User: The target is an HTH merR-type domain-containing protein.

Target sequence: MELLALVANFLKSYEKPTPKFLGLMTQKQVLEELGVSYLTLQRWENLGLKRYTPPVEDTRTVFYKVDDILVFLGVR

Starting nanobody, numbered sequentially: QVQLQESGGGLVQAGGSLRLSCAVSGSISSVQIFDWYRQAPGKQRELVASLLGARITDYADSVKGRFTITRDNAKNTVYLQMNSLKPEDTAVYYCHALTFTRGKPLRGSHYWGQGTQVTVSS

The two are predicted to dock like this:
Amino acid sequence: MELLALVANFLKSYEKPTPKFLGLMTQKQVLEELGVSYLTLQRWENLGLKRYTPPVEDTRTVFYKVDDILVFLGVR
Amino acid sequence: QVQLQESGGGLVQAGGSLRLSCAVSGSISSVQIFDWYRQAPGKQRELVASLLGARITDYADSVKGRFTITRDNAKNTVYLQMNSLKPEDTAVYYCHALTFTRGKPLRGSHYWGQGTQVTVSS
């Protein structure tokens, strides 16, 4: 319930620092903050980067855990 | 801060080989992704090879089996070994680095070299 509420609040308020508290980034945030193309992110997924699937109904927003990105790139 | 300088370009006959070098000033260990891009006249810059972290390599279909990206941390250098070169490989080749700032959001910083010309004659 709390995670669902946190994800819902995150979806409503994209603009500002909330994603940090969840350890999540949307696909749009990954593209913007890391400065990579959608094609690059697709290649990372094909090479093993996993999406995070939130337990919320009817969301089409793609998420990633920051920790999963860091592990994938060998930073953690 | 990271600075990148390419070298090793030049004129080569089709079927020949070249090795490009990208000297990294600053800490090479702080760089999460190294890429080689190329841009031919009148075309968009395209990704050629990528080294993600320490182990994962990825290549454009047009260069698979012919090109190899490697890094040498002791020499602070990234290489692109180019074999079986074709006239279609003629381009300016750019070294690119992506670093991350942790914990804040996760942010990327991009660094580019000046480019080195590779010309493959038939």
């Amino acid at each position: 319930m709390e995670l669902l509420a946190l994800v819902a609040n995150f979806l409503k308020s994209y603009e500002k620092p909330t994603p940090k508290f969840l350890g999540l980034m949307t696909q749009k945030q990954v593209l913007e903050e890391l400065g990579v193309s959608y094609l690059t992110l697709q290649r990372w997924e094909n090479l093993g980067l996993k999406r995070y699937t939130p337990p919320v109904e009817d969301t089409r927003t793609v998420f990633y855990k920051v920790d999963d990105i860091l592990v994938f790139l060998g930073v953690r | 801060q990271v600075q990148l300088q390419e070298s090793g370009g030049g004129l080569v006959q089709a079927g020949g080989s070249l090795r490009l070098s990208c000297a990294v000033s600053g800490s090479i260990s702080s760089v999460q992704i190294f890429d080689w891009y190329r841009q031919a006249p009148g075309k968009q810059r395209e990704l050629v090879a990528s080294l993600l972290g320490a182990r994962i390599t990825d290549y454009a279909d047009s260069v698979k089996g012919r090109f190899t990206i490697t890094r040498d941390n002791a020499k602070n250098t990234v290489y692109l070994q180019m074999n079986s070169l074709k006239p279609e490989d003629t381009a300016v080749y750019y070294c690119h680095a992506l670093t991350f700032t942790r914990g804040k959001p996760l942010r990327g910083s991009h660094y580019w070299g000046q480019g080195t010309q590779v010309t493959v004659s038939s």

All structures and binding effects here are computational predictions, with no experimental measurements behind them.

What consequence does G53→A + G108→V have for binding?

Advisor: Binding is predicted to weaken. In the starting binder, G53 grazes target L73, and G108 makes a backbone-to-backbone hydrogen bond with target E33. This design has no reliable pose, so either replacement could be responsible.

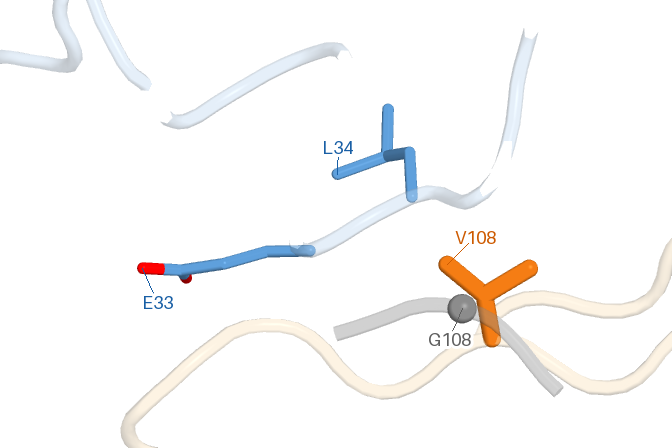
G108→V near target E33 and L34, with old side chains in gray, new ones in orange and target residues in blue. Only one of the repeated predictions is pictured each time, with dashes for its possible hydrogen bonds; the text counts only contacts that most of the models share.

User: How does F100→G + P105→F look for binding?

Advisor: Very poor; predicted binding deteriorates sharply. F100 in CDR3 rests on target L34 and L73, and P105 on target K20. The new complex cannot be placed with confidence. Glycine plausibly leaves a hydrophobic gap, though the phenylalanine may also contribute.

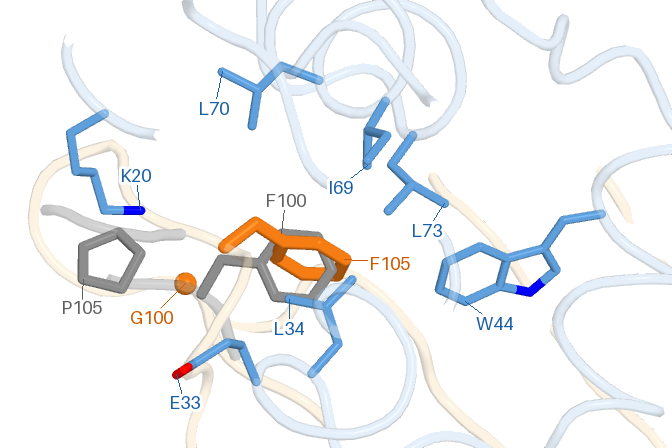
F100→G + P105→F overlaid on the parent pose, near target K20, L34 and L73.

User: Does F100→Y + P105→E give better affinity than the parent sequence has?

Advisor: No, poorer predicted affinity. Tyrosine adds a hydroxyl to the ring lying against the target's leucines, while glutamate replaces a rigid proline with a flexible, charged residue. Without a dependable pose, the cause stays open.

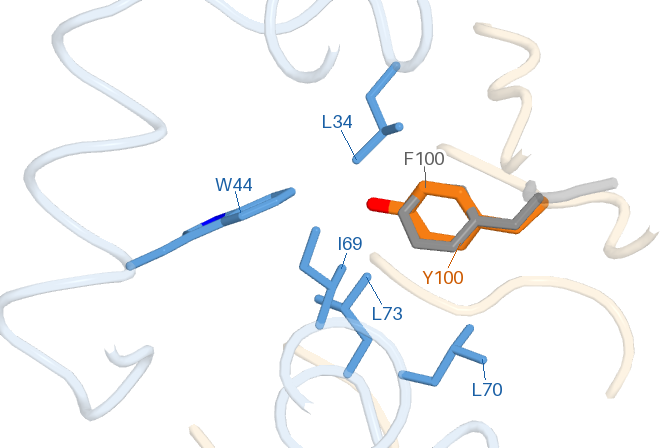
F100→Y among target L34, W44, L70 and L73.

User: What does L52→K + P105→V do to binding?

Advisor: Modelled binding becomes weaker. L52 in CDR2 lies against target W44 and L73, a nonpolar surface that probably suits lysine's charge badly. The pose is again uncertain, and valine's share is unknown.

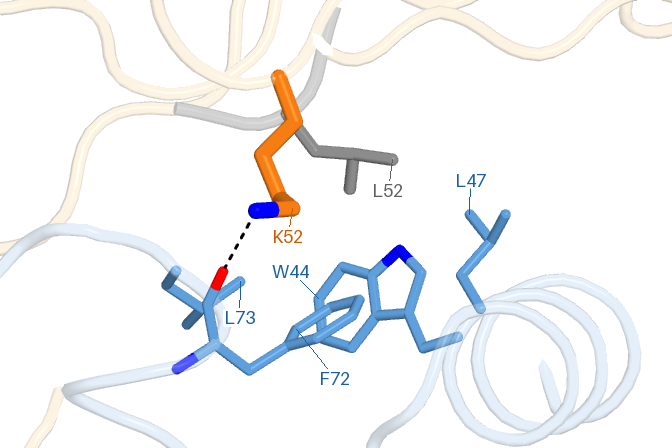
L52→K near target W44, F72 and L73.

User: How does I33→V + G53→N look?

Advisor: Promising: predicted binding improves. I33 in CDR1 sits against target W44 and L73, which the shorter valine only brushes. N53 in CDR2 settles onto target L73 and G74, where glycine hardly reached L73.

Binder Q32, L47 and L98 gain contacts with target L73, R43 and W44 respectively, while binder L52 leaves target L73. This suggests a better overall seating, although neither replacement can be credited alone. Both enter the parent sequence.

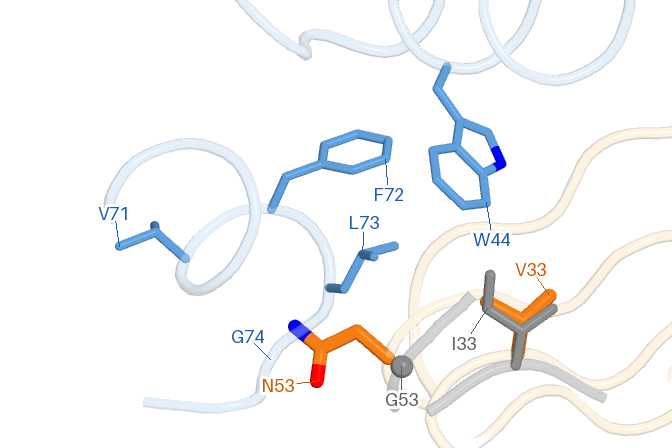
I33→V + G53→N beside target W44, L73 and G74.

User: Does F100→L improve on the parent's affinity?

Advisor: Yes, better predicted affinity. In the current parent, F100 touches target L34, L73 and V75. Leucine keeps the first two, and binder P105 gains target V66. A smaller, branched hydrophobe may fit between the target's helical leucines more comfortably than a flat ring. L100 is carried forward.

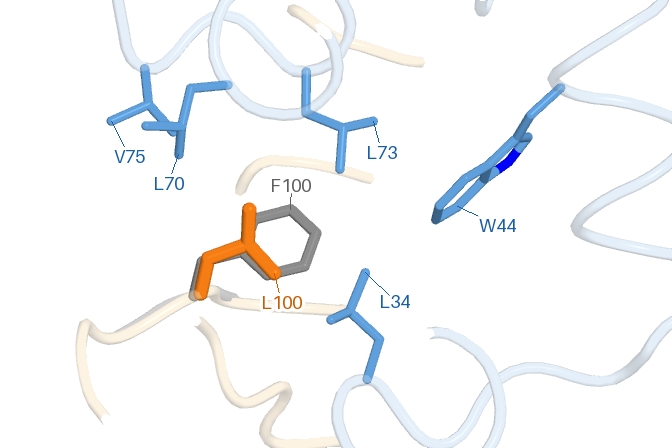
F100→L near target L34, L73 and V75.

User: What consequence does P105→M have?

Advisor: Essentially none; predicted binding is unchanged. P105 now contacts target M25 and V66. Methionine keeps M25 but trades V66 for Q29 and E33, apparently an even exchange. The parent retains proline.

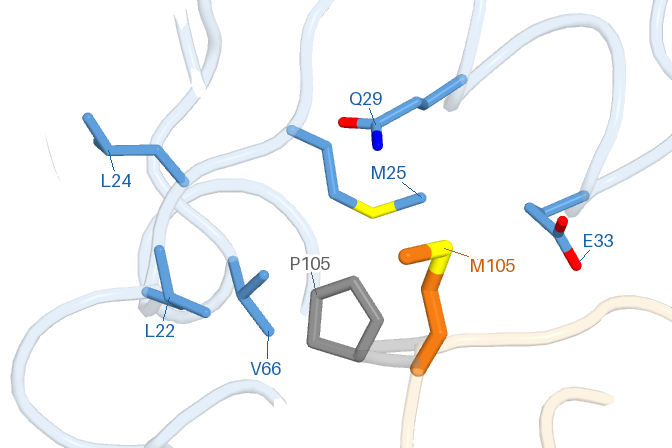
P105→M near target M25, Q29, E33 and V66.

User: How does N53→Y + L100→R look for binding?

Advisor: Very poor; computed binding falls steeply, and no credible pose emerges. Arginine puts a charge where leucine meets target L34 and L73, which is likely costly. Tyrosine also adds bulk where asparagine meets target L73 and G74.

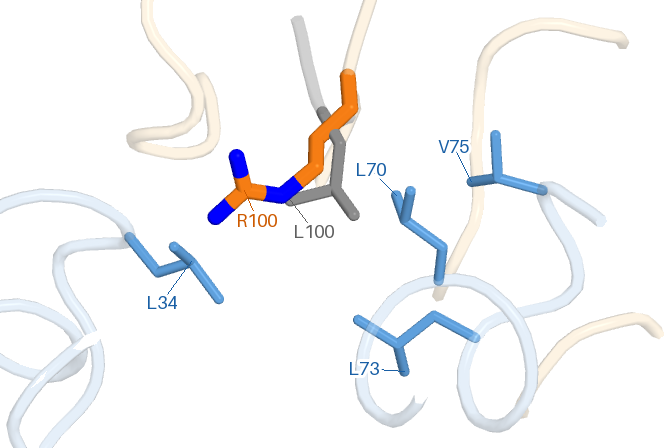
L100→R overlaid on the parent pose, near target L34, L70 and L73.

User: Does D58→E + L106→R give better affinity?

Advisor: No, poorer affinity is predicted. E58 preserves aspartate's salt bridge to target R43 and its contact with target L47. L106 in CDR3, however, nestles among target M25, L34, I69 and L70, and arginine keeps only L70. Binder P105 also loses target M25 and V66. Disturbing this hydrophobic cluster is the likelier cause, though the pair does not prove it.

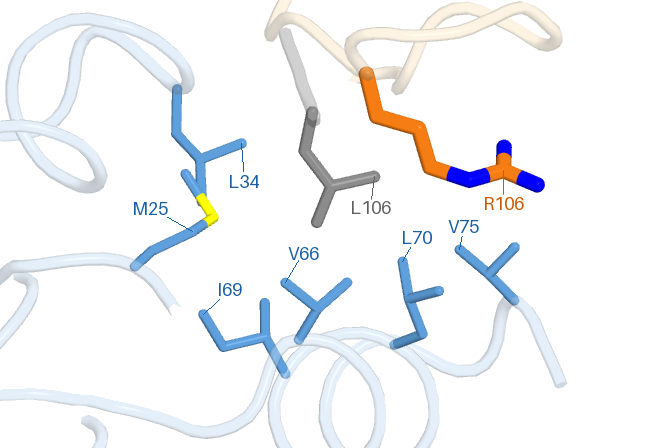
L106→R near target M25, L34, I69 and L70.

User: What effect does Q32→V + G108→I have on binding?

Advisor: Predicted binding becomes much weaker. Q32 in CDR1 spans target L73 and V75, whereas valine reaches only L73. I108 presses on target E33 and L34 without glycine's backbone hydrogen bond. Binder L100 shifts from target L34 and L73 to L70, and binder P105 leaves target M25, suggesting that CDR3 is pushed out of place.

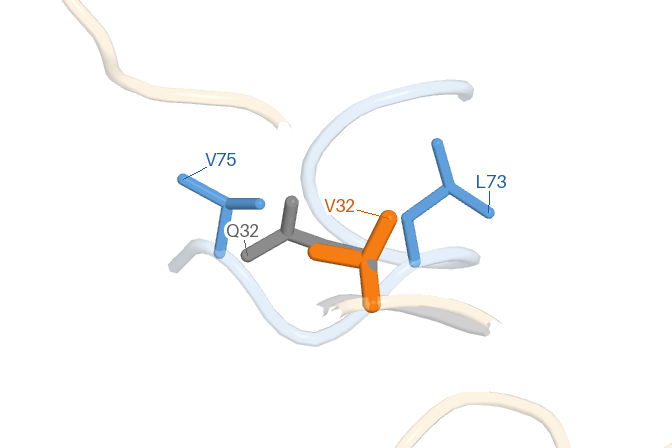
Q32→V beside target L73 and V75.

User: How does R107→Y + G108→F look?

Advisor: Very poor; modelled binding deteriorates greatly. Binder position 107 only skims target E33 with either side chain. F108 loses the backbone hydrogen bond and occupies target L34 and L73, the very contacts that binder L100 loses. Binder P105 also leaves target M25. The ring appears to compete with the binder's own leucine.

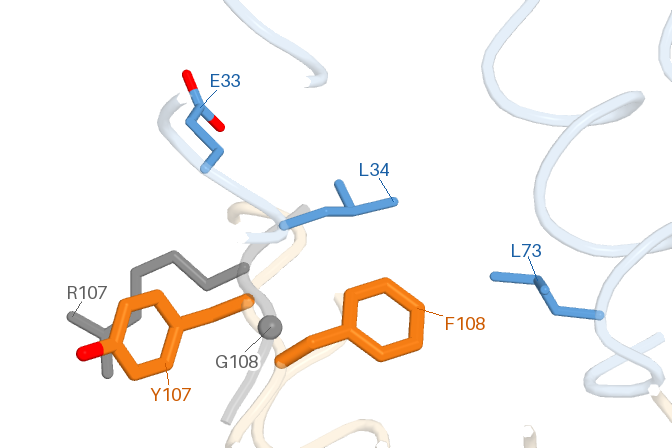
R107→Y + G108→F near target E33, L34 and L73.

User: Does L100→F + R102→P beat the parent's affinity?

Advisor: No, predicted affinity is poorer. F100 adds target V75 to leucine's contacts, but it has already fared worse than leucine here. P102 removes a positive charge near target R76, yet finds no stable contact, and binder P105 loses target M25 and V66. Any relief of repulsion seems outweighed.

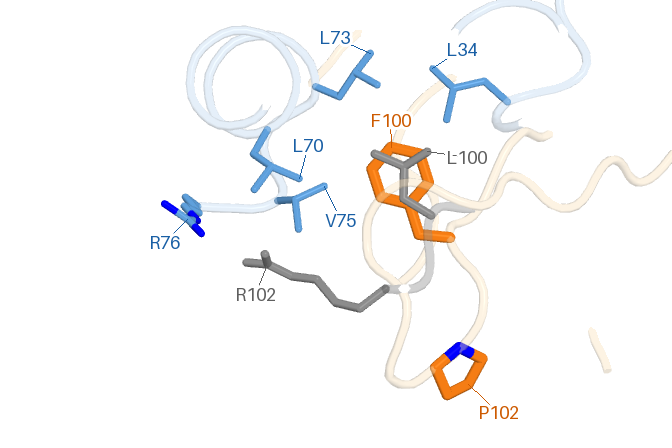
L100→F + R102→P near target L34, L73, V75 and R76.

User: What consequence does S50→E + R102→Y have?

Advisor: Little; computed binding stays about the same. S50 in CDR2 scarcely reaches target R43, whereas glutamate forms a salt bridge with it and a hydrogen bond to target W44. Y102 removes the charge near target R76 and brushes target L70, and binder V33 gains packing on target W44. These contacts do not explain the flat result, though stripping water from glutamate may offset them. Neither replacement is kept.

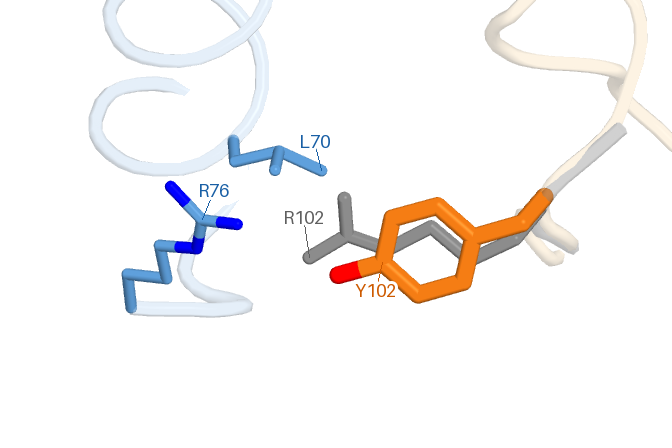
R102→Y near target L70 and R76.

User: How does N53→F look for binding?

Advisor: Poor; predicted binding deteriorates. Phenylalanine touches target L73 and G74 just as asparagine does, so the contacts give no clear reason. This spot, where a target helix ends, may suit a compact polar side chain better than a ring.

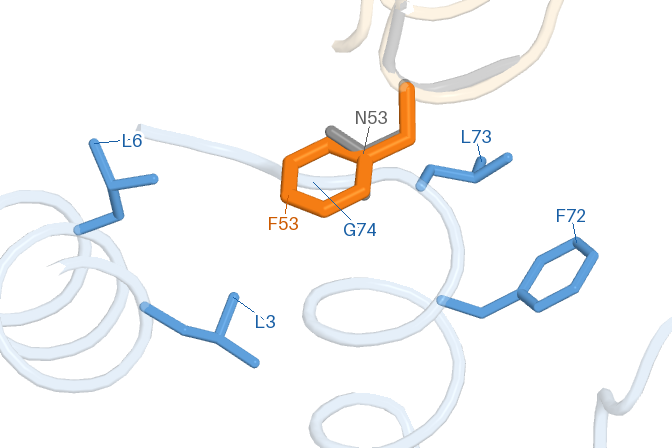
N53→F near target F72, L73 and G74, with the parent binder overlaid on the new pose.

User: Does D58→Y + R102→V give better affinity than the parent?

Advisor: Yes, better predicted affinity. Y58 lies against target R43, giving up aspartate's salt bridge and its contact with target L47. V102 replaces the like-charge encounter with target R76 by nonpolar contact with target L70.

CDR3 also resettles: P105 moves from target M25 and V66 to E33, while L106 loses target I69 but gains a backbone hydrogen bond to E33. The salt bridge appears dispensable in this combination, although the gain cannot be assigned to one replacement. Both join the parent sequence.

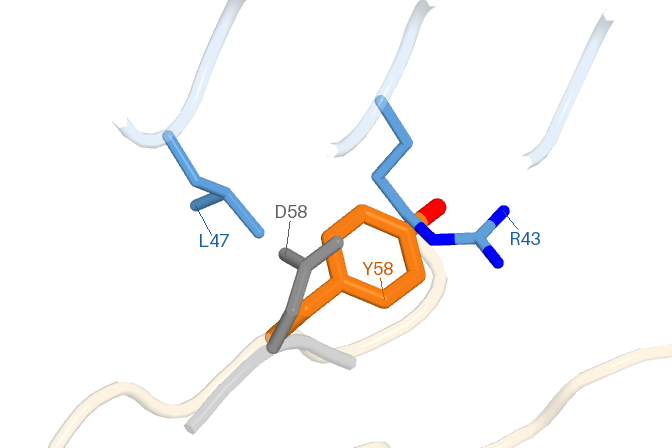
D58→Y beside target R43 and L47.

User: What does G108→N do to binding?

Advisor: Binding is predicted to become weaker. Asparagine still hydrogen-bonds to the target's E33 backbone and adds packing on E33 and L34, but the backbone-to-backbone bond goes, and binder L106 loses target L34 and L70. This single replacement suggests that glycine's small size or backbone freedom lets the loop lie close.

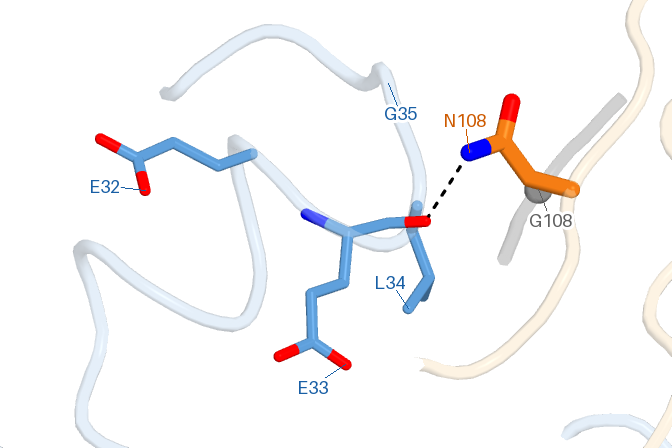
G108→N near target E33, L34 and G35.

User: How does Y58→L + G108→Q look?

Advisor: Very poor; predicted binding drops sharply, with no trustworthy pose. The design removes the ring beside target R43 and adds a side chain where the binder backbone meets target E33. The latter fits the earlier pattern at 108, but leucine may share responsibility.

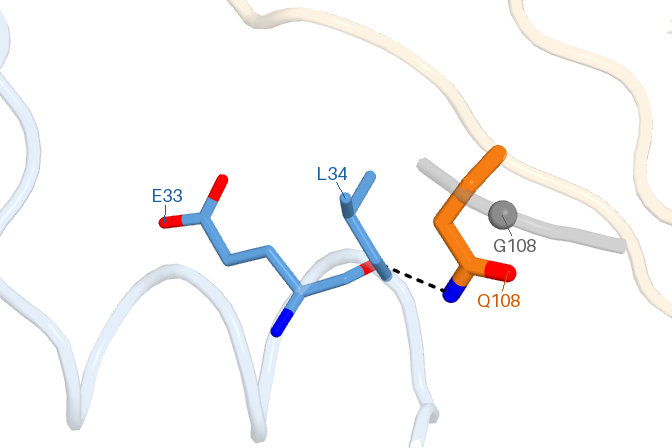
G108→Q beside target E33 and L34.

User: Does L106→I give better affinity?

Advisor: No, about equal predicted affinity. Isoleucine keeps target L34 but loses target L70 and the backbone hydrogen bond to target E33. Why that costs so little is unclear, though the side chain remains hydrophobic and similar in size. Leucine stays.

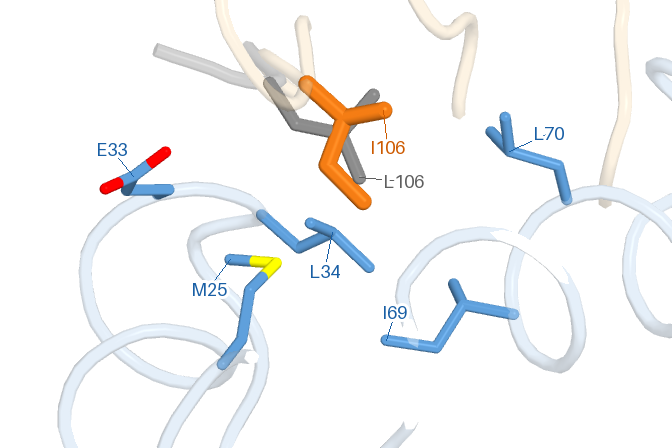
L106→I near target E33, L34 and L70.

User: Which design is best overall, and what does this target want from a binder?

Advisor: The best carries I33→V + G53→N + D58→Y + F100→L + R102→V. It is predicted to bind far better than the starting nanobody, with a confidently modelled interface.

Final sequence: QVQLQESGGGLVQAGGSLRLSCAVSGSISSVQVFDWYRQAPGKQRELVASLLNARITYYADSVKGRFTITRDNAKNTVYLQMNSLKPEDTAVYYCHALTLTVGKPLRGSHYWGQGTQVTVSS

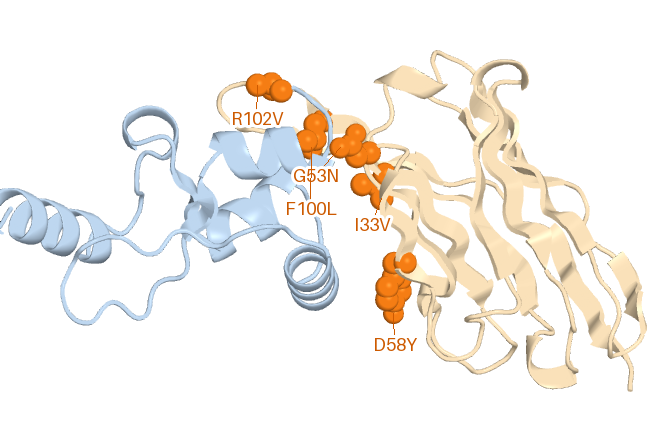
The final complex, with the target in pale blue, the binder in pale orange and side chains that differ from the start as orange spheres.

The predictions favor covering the target's hydrophobic face with moderately sized aliphatic side chains. Binder L100 meets target L34, L73 and V75, binder L106 meets target L34 and L70, and binder V102 adds to the cover on L70. Leucine outperforms phenylalanine at 100, while isoleucine is tolerated at 106. Nearby, binder L52, I56 and L98 together cover target W44, L47 and F72. Binder Y58 and framework L47 lie against target R43, and binder Q32 spans target L73 and V75.

The favored polar contacts involve exposed target backbone. Binder N53 hydrogen-bonds to the backbone of target F72, and binder H110 to that of target L34 and G35. Binder G108 and L106 both use their own backbones to bond with target E33.

The predictions argue most consistently against replacing G108, since every design that does so fares worse. They also disfavor aromatic rings at binder position 53 and, on evidence from paired replacements only, positive charges at the hydrophobic positions 52, 100 and 106. Extra contacts or salt bridges do not guarantee a predicted gain, and bulk that dislodges L100 or L106 is best avoided.